Client: The target is FecC, an iron(III) dicitrate transport system permease protein from Methanothrix. Its sequence is: MVQIDPDVILQSEPSTKNYTEDELAQLRDEIMSRPELQSAKAVEDGRVFVMSGKITSGIRAIVGELYLAKWLHPQRFEDVDPDVVHRELIDKFYGLELEGAYAFPSSSFLDMEIE

The starting minibinder is: LHLKELLEYYKKKAETEKDEKKRKKYLEIYEFIKKYSNLKFLKEVLSEPIYILDENGNLLTYKEEEQYIKDNMDEFYKKYEEDINFDDDFDLLP

Folding the sequences together gives this model.
Amino acid sequence: MVQIDPDVILQSEPSTKNYTEDELAQLRDEIMSRPELQSAKAVEDGRVFVMSGKITSGIRAIVGELYLAKWLHPQRFEDVDPDVVHRELIDKFYGLELEGAYAFPSSSFLDMEIE
Amino acid sequence: LHLKELLEYYKKKAETEKDEKKRKKYLEIYEFIKKYSNLKFLKEVLSEPIYILDENGNLLTYKEEEQYIKDNMDEFYKKYEEDINFDDDFDLLP
């Protein structure tokens, strides 16, 4: 049986749950630790991402697309901050301050040079 | 993620909606998404195969999900209209 060797893995979380950034980071770490995925190119290269279902579809889908673009091509989207776009959307159309976390790695985490 | 279909949906809603308040809201949504969506660059950037890990641990291709959405657009877009706040009720997000 031919095994799938994914280049990029995205885990979408249910849209009904709210998350903290630490909870999303833990979910990514759990995927990175799965024995059956240890030889996958996505895991070896660290191209494993987590995204809330709240931004994968509907009006907020533009936010999810910007996260994917920034994750896969950070230099081409260096001047785009998906967290800022998300806050602007929620303020403009719902009149609220954005709370919680919706993607990991987040924009602020990606701006940190920790290696 | 299906930004082209989403843009077409809200453009059509803005063109056909008879209630001026709703029509204006649909246009504002369309303009917001279009502002941040450079479909040329996004299409180029997202040409890589992306695999979605479902809750049971199965890997699905992003292309398979897109085709399902295209085949069931009316059903999916009912959900999107339920998310839009046309009144001043802002309790629906968090």
């Amino acid at each position: 049986m031919v095994q799938i060797d994914p280049d990029v893995i995205l885990q979408s979380e249910p849209s009904t749950k709210n998350y903290t950034e630490d909870e999303l980071a833990q979910l990514r770490d759990e995927i990175m630790s799965r024995p059956e995925l240890q030889s996958a190119k996505a895991v070896e290269d660290g191209r494993v991402f987590v995204m809330s279902g709240k931004i994968t579809s509907g009006i907020r889908a533009i936010v999810g697309e910007l996260y994917l673009a920034k994750w896969l091509h950070p230099q081409r989207f260096e001047d785009v901050d998906p967290d800022v776009v998300h806050r602007e959307l929620i303020d403009k159309f719902y009149g609220l301050e954005l709370e919680g976390a919706y993607a990991f790695p987040s924009s602020s985490f990606l701006d940190m040079e920790i290696e | 993620l299906h930004l082209k279909e989403l843009l077409e949906y809200y453009k059509k809603k803005a063109e056909t909606e008879k209630d001026e308040k709703k029509r204006k809201k649909y246009l504002e949504i369309y303009e917001f998404i279009k502002k941040y969506s450079n479909l040329k660059f996004l299409k180029e950037v997202l040409s890589e195969p992306i695999y979605i890990l479902d809750e049971n641990g199965n890997l699905l291709t992003y292309k398979e999900e897109e085709q399902y959405i295209k085949d069931n657009m009316d059903e999916f877009y009912k959900k999107y209209e339920e998310d839009i706040n046309f009144d001043d009720d802002f309790d629906l997000l968090p």

How does it sit?

Consultant: Every structure and outcome here is computed from models of the complex, not measured. The binder's second helix lays I29, F32, I33 and Y36 across a hydrophobic patch that includes target I59, I62, V85, L89 and F93. The following loop covers target R76 and F77, and binder Y51 and L53 pair backbones with the target strand at V8 and L10. Binder L1 and L3 lie by target E65.

Client: What happens in round 1, with E48D, Y51K and Y80F?

Consultant: The design ranks worse than the start. The shorter D48 loses the salt bridge to target R47, and K51 keeps the strand pairing but leaves target I4. F80 gains contact with target S57 and I59, apparently without making up the difference.

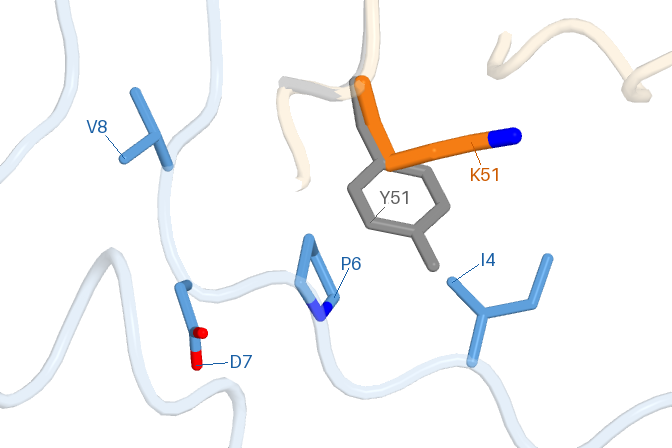
Y51K by target I4, P6, D7 and V8, with the old side chain gray, the new one orange and target residues blue. In every panel, a dashed line is a polar contact in that particular model; only those that persist from model to model count as bonds in the text.

Client: And L1S, D83I and N85Y?

Consultant: They are predicted to be harmful. Little S1 gives up leucine's packing against target T56, G64 and E65. I83 loses a backbone hydrogen bond to target Y94, and Y85 finds no lasting partner.

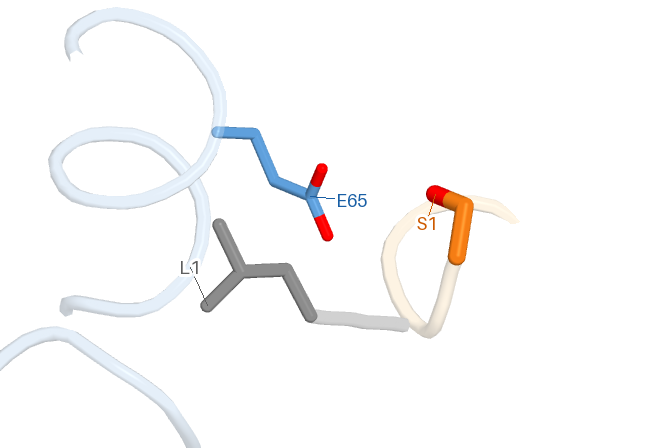
L1S near target E65, with the old binder overlaid on the new pose.

Client: What about L3M, F32Y and E48S?

Consultant: This set ranks worse. M3 loses target A61, and S48 drops the salt bridge to target R47. Y32 hydrogen-bonds to target E88 while binder Y36 stops doing so, suggesting that the tyrosines compete for one carboxylate.

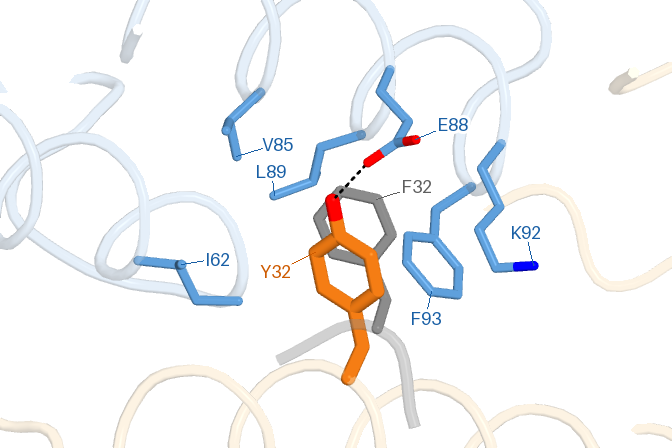
F32Y among target I62, V85, E88, L89, K92 and F93.

Client: Round 4 tries L6A, F41Y and E55D.

Consultant: These are predicted to be beneficial, and the design becomes the current lead. A6 only grazes target G58, Y41 keeps target R76 and F77, and D55 stays clear. Binder H2 gains a backbone hydrogen bond to target T56. The smaller alanine may let the N-terminus resettle, but no mutation is tested alone.

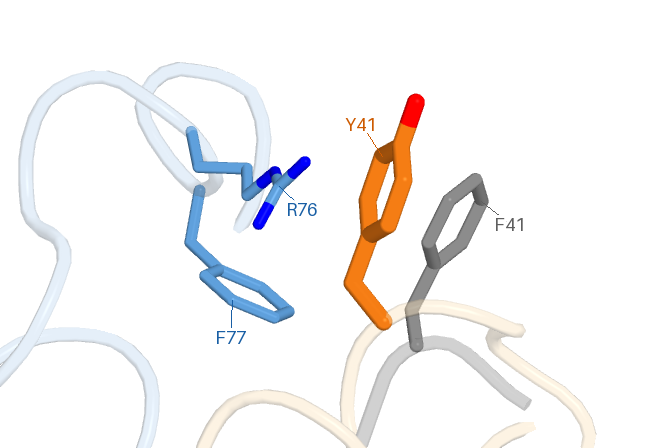
F41Y beside target R76 and F77.

Client: From that lead, how do Y41H, E48H and K79M fare?

Consultant: They are predicted to be neutral and are not kept. H41 loses target F77, H48 trades the salt bridge for contact with target V8 and L72, and M79 merely brushes target S57. Gains and losses may cancel.

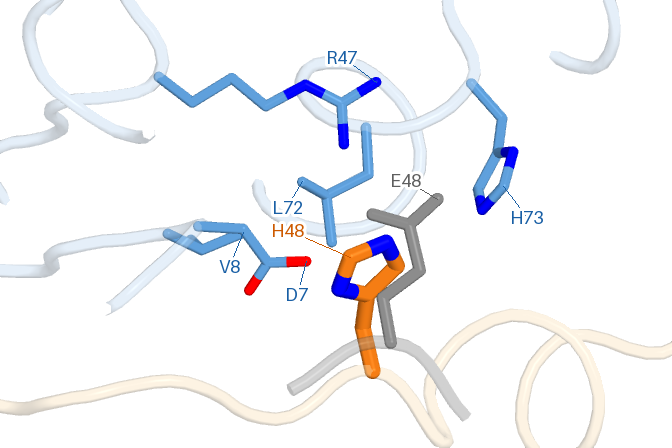
E48H with target D7, V8, R47, L72 and H73.

Client: And H2A, I50L, L53Y and K79D?

Consultant: The combination is predicted to be deleterious. A2 keeps its backbone bond but loses packing with target T56 and S57. L50 swaps target L72 for L68, and D79 makes no stable contact. The bulkier Y53 adds a backbone bond to target S12 but leaves target I31, which may suit leucine better.

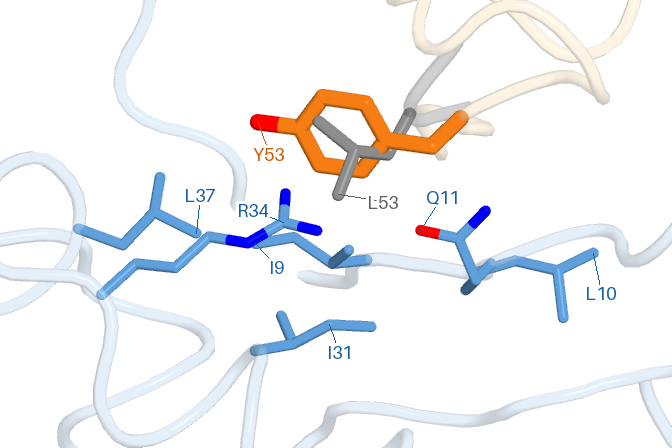
L53Y near target I9, L10, Q11 and I31.

Client: What do H2F, Y36L and Y41F do?

Consultant: They are predicted to be harmless, and the lead stands. F2 retains the backbone bond to target T56, and F41 still covers target F77. L36 holds only target I62 and has no hydroxyl to offer target E88, so that hydrogen bond seems dispensable here.

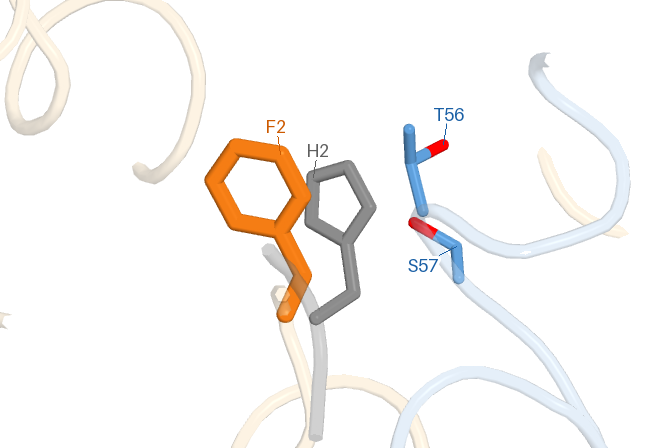
H2F next to target T56 and S57.

Client: Round 8 brings I29A, L39W and Y51N.

Consultant: It ranks about level with the current lead, which stays. A29 largely withdraws from target I59 and F93, while the big W39 ring settles against target L66, F77 and V80, perhaps compensating. N51 loses target I4 but preserves the strand pairing, which uses only backbone atoms.

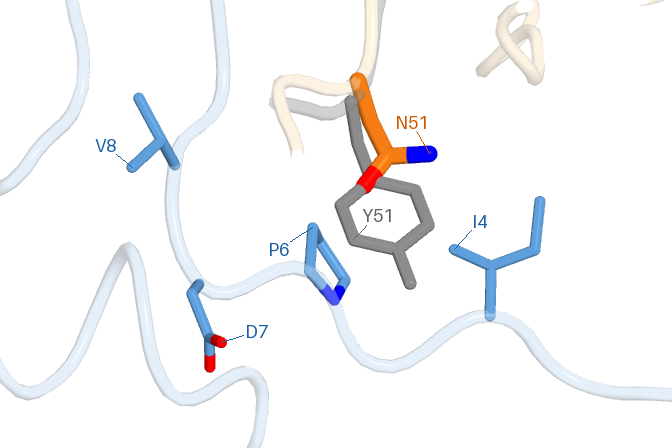
Y51N alongside target I4, P6, D7 and V8.

Client: How about L1T, Y51F and K79N?

Consultant: That design ranks worse. T1 gains hydrogen bonds to target A61 and E65, but F51 loses target I4, N79 sits free, and binder D83 loses its bond to the backbone of target I59. New polar contacts need not repay the cost of shedding water.

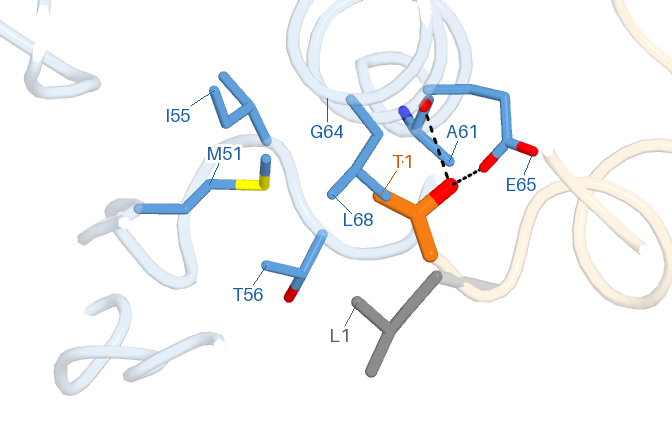
L1T amid target M51, T56, A61, G64 and E65.

Client: And I33V, Y80L and L92F?

Consultant: Their predicted effect is neutral, so none carries forward. V33 still meets target I62, and L80 keeps target G58 but not S57. F92 reaches target R60, I90 and Y94, a gain possibly offset by binder H2 losing its hold on target T56.

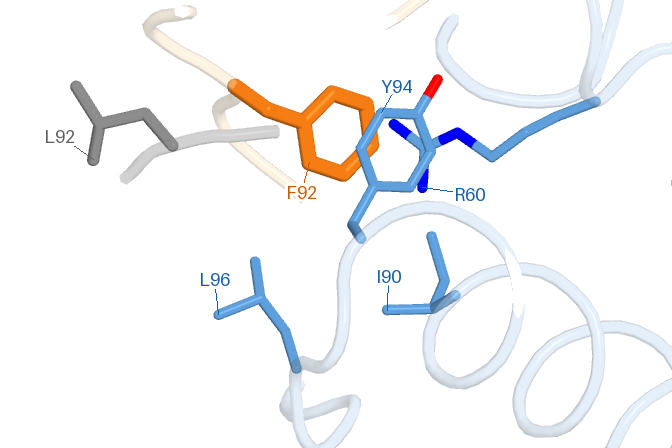
L92F with target R60, I90, Y94 and L96, the old binder superposed on the new pose.

Client: What comes of Y10H, Y51F and P94A?

Consultant: Together they are predicted to be harmful. The shorter H10 loses tyrosine's hydrogen bond to the backbone of target I59. F51 again leaves target I4, and binder A94 lets go of target R60 and Y94. Any of these losses could contribute.

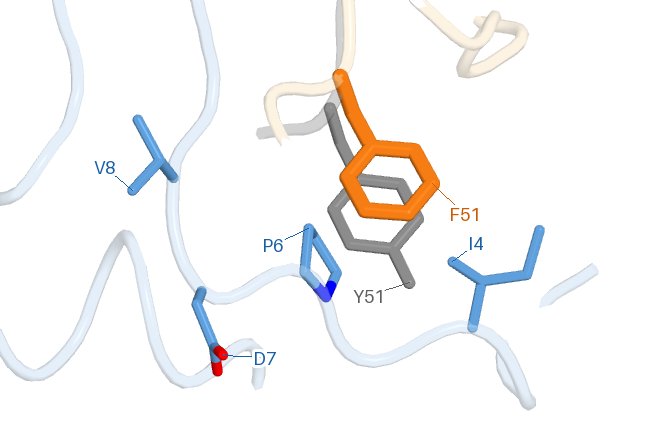
Y51F near target I4, P6, D7 and V8.

Client: Round 12 has H2N, L39Y and L53Q.

Consultant: It ranks worse than the current lead. N2 loses the backbone bond to target T56, though Y39 gains packing against target F77 and V80. Q53 stays paired with target L10 but loses target I31, plausibly because a polar amide suits that hydrophobic neighbor poorly.

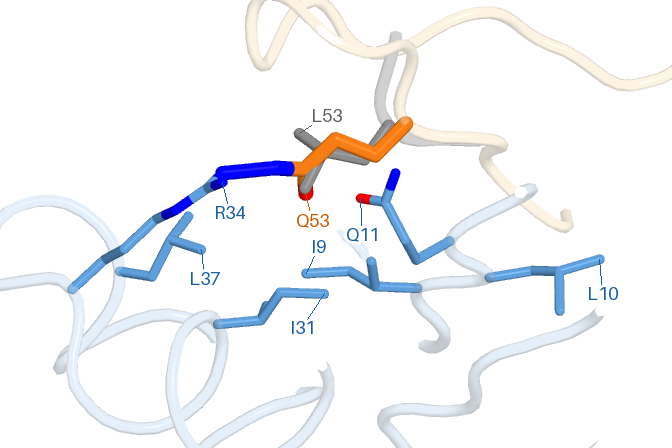
L53Q by target I9, L10, Q11 and I31.

Client: What about P49D, N58K, M73L and E82K?

Consultant: They are predicted to be helpful, and all four enter the current lead. Their own contacts don't explain it: D49 puts a negative charge near target D7, and the others lie off the interface. Binder L1 gains backbone bonds to target I55 and A61, so the effect may be indirect.

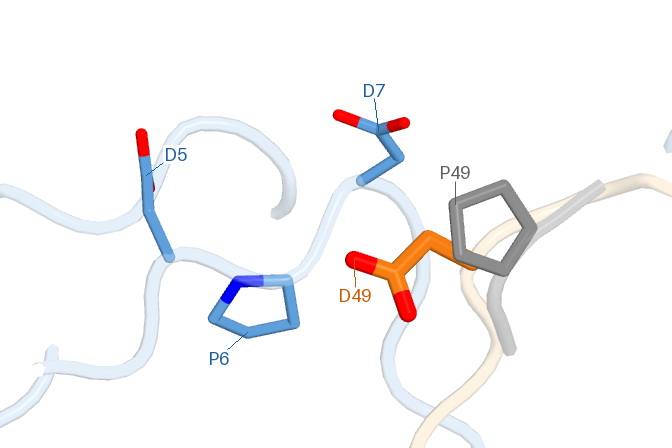
P49D beside target D5, P6 and D7.

Client: Building on that, Y41F, I52P and Y80F?

Consultant: The result ranks far worse. F41 adds contact with target R76, while F80 loses a hydrogen bond to the backbone of target G53. Position 52 hardly meets the target before or after, but proline could distort the strand between binder Y51 and L53. Both phenylalanines appeared in milder rounds, which points to the proline without proving it.

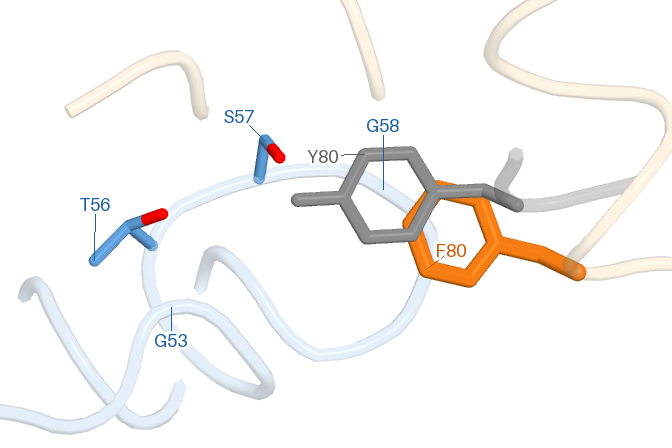
Y80F with target G53, T56, S57 and G58.

Client: And L46K, S47K and E48G?

Consultant: These are predicted to be neutral, leaving the lead unchanged. Positions 46 and 47 had no regular partners; now K46 skims target L72 and K47 forms a salt bridge with target E65. G48 gives up glutamate's packing against target L72.

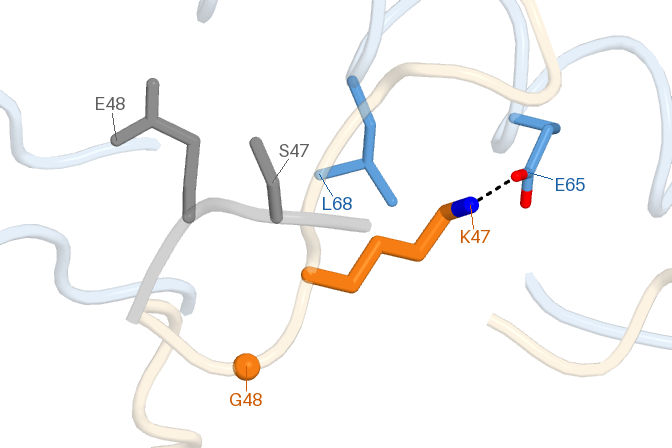
E48G and S47K near target E65 and L68, with the old binder overlaid on the new pose.

Client: How does round 16 go, with H2Q, Y36T and D55I?

Consultant: It is predicted to be strongly deleterious. In the lead, H2 bonds to target T56, Y36 contacts target I62, V85 and E88, and D55 rests on target P14. The variant cannot be placed reliably, so its contacts are unknown. Threonine may serve the second helix less well than the leucine tolerated earlier.

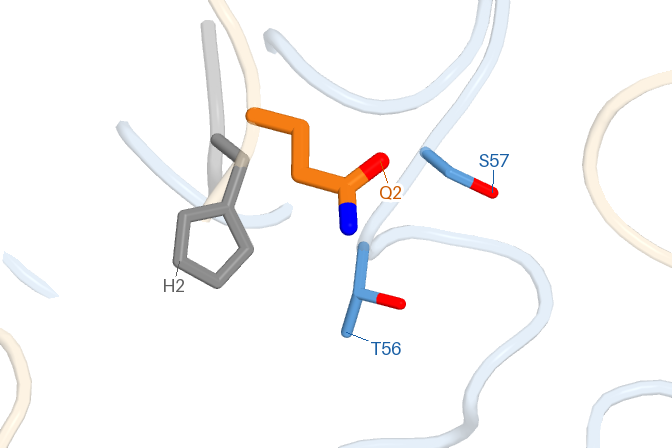
H2Q with target T56 and S57.

Client: What of Y10K, L42I, E44K and F90Y?

Consultant: They rank far worse, and the modelled placement is too uncertain to read. Beforehand, Y10 meets target G58 and I59, L42 meets target E65, and F90 lies against target Y94 and G95. E44 pairs with target R76, so a lysine there might be repelled, though the blame cannot be assigned.

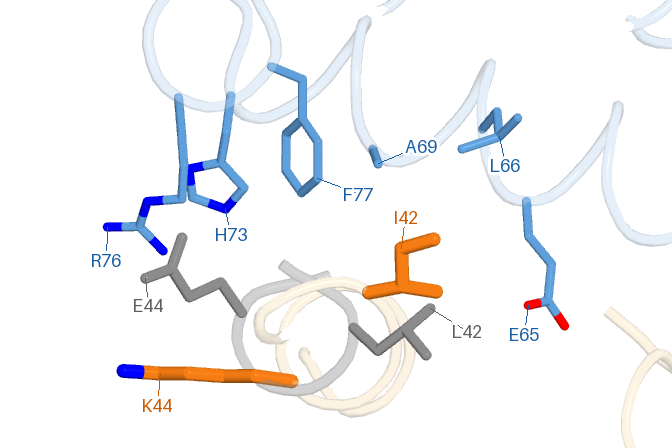
L42I and E44K near target E65, L66, R76 and F77.

Client: And K40P, L46K and S47K?

Consultant: This set is predicted to be beneficial and becomes the current lead. All three positions lacked stable contacts; now P40 brushes target F77, K46 grazes target L72, and K47 forms the salt bridge to target E65. The same lysines were neutral alongside E48G, so the difference probably lies in proline stiffening the loop, in keeping E48, or both.

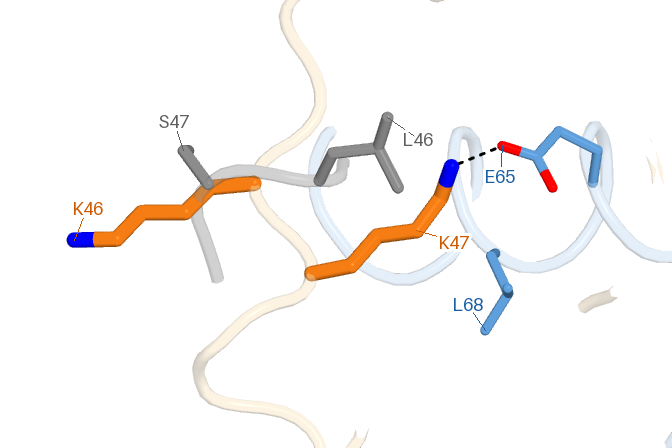
S47K and L46K by target E65 and L68, the old binder superposed on the new pose.

Client: Which design is best overall?

Consultant: That one, which ranks far better than the start and has a confidently predicted interface. It carries L6A, F41Y and E55D from round 4; P49D, N58K, M73L and E82K from round 13; and K40P, L46K and S47K from round 18. Its sequence is: LHLKEALEYYKKKAETEKDEKKRKKYLEIYEFIKKYSNLPYLKEVKKEDIYILDDNGKLLTYKEEEQYIKDNLDEFYKKYEKDINFDDDFDLLP

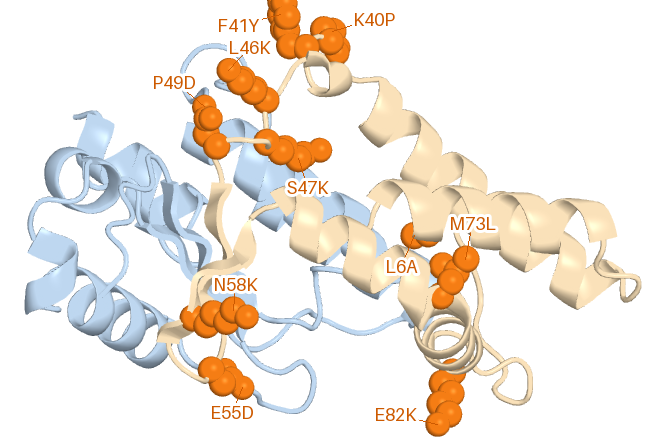
The whole final complex, with the target pale blue, the binder pale orange and side chains that differ from the start as orange spheres.

Client: So what does this target want from a binder?

Consultant: The predictions favor a hydrophobic helical face, with binder I29, F32, I33 and Y36 covering target I59, I62, V85, L89 and F93, supported by binder L3 and Y10. In the loop, they favor an aromatic ring at binder position 41 and aliphatic side chains at 42 and 45 around target F77. Complementary charges border these patches: binder K35 with target E88, binder E44 with target R76, and binder K47 with target E65. They also favor a regular binder strand at positions 51 to 53 paired with target V8 and L10, with leucine at 53 reaching target I31.

The predictions lean against proline within that strand, charge reversal at binder position 44, small polar residues at 1 or 36, and replacing binder Y10 or L53. Those mutations always came with others, so each warning is an inference.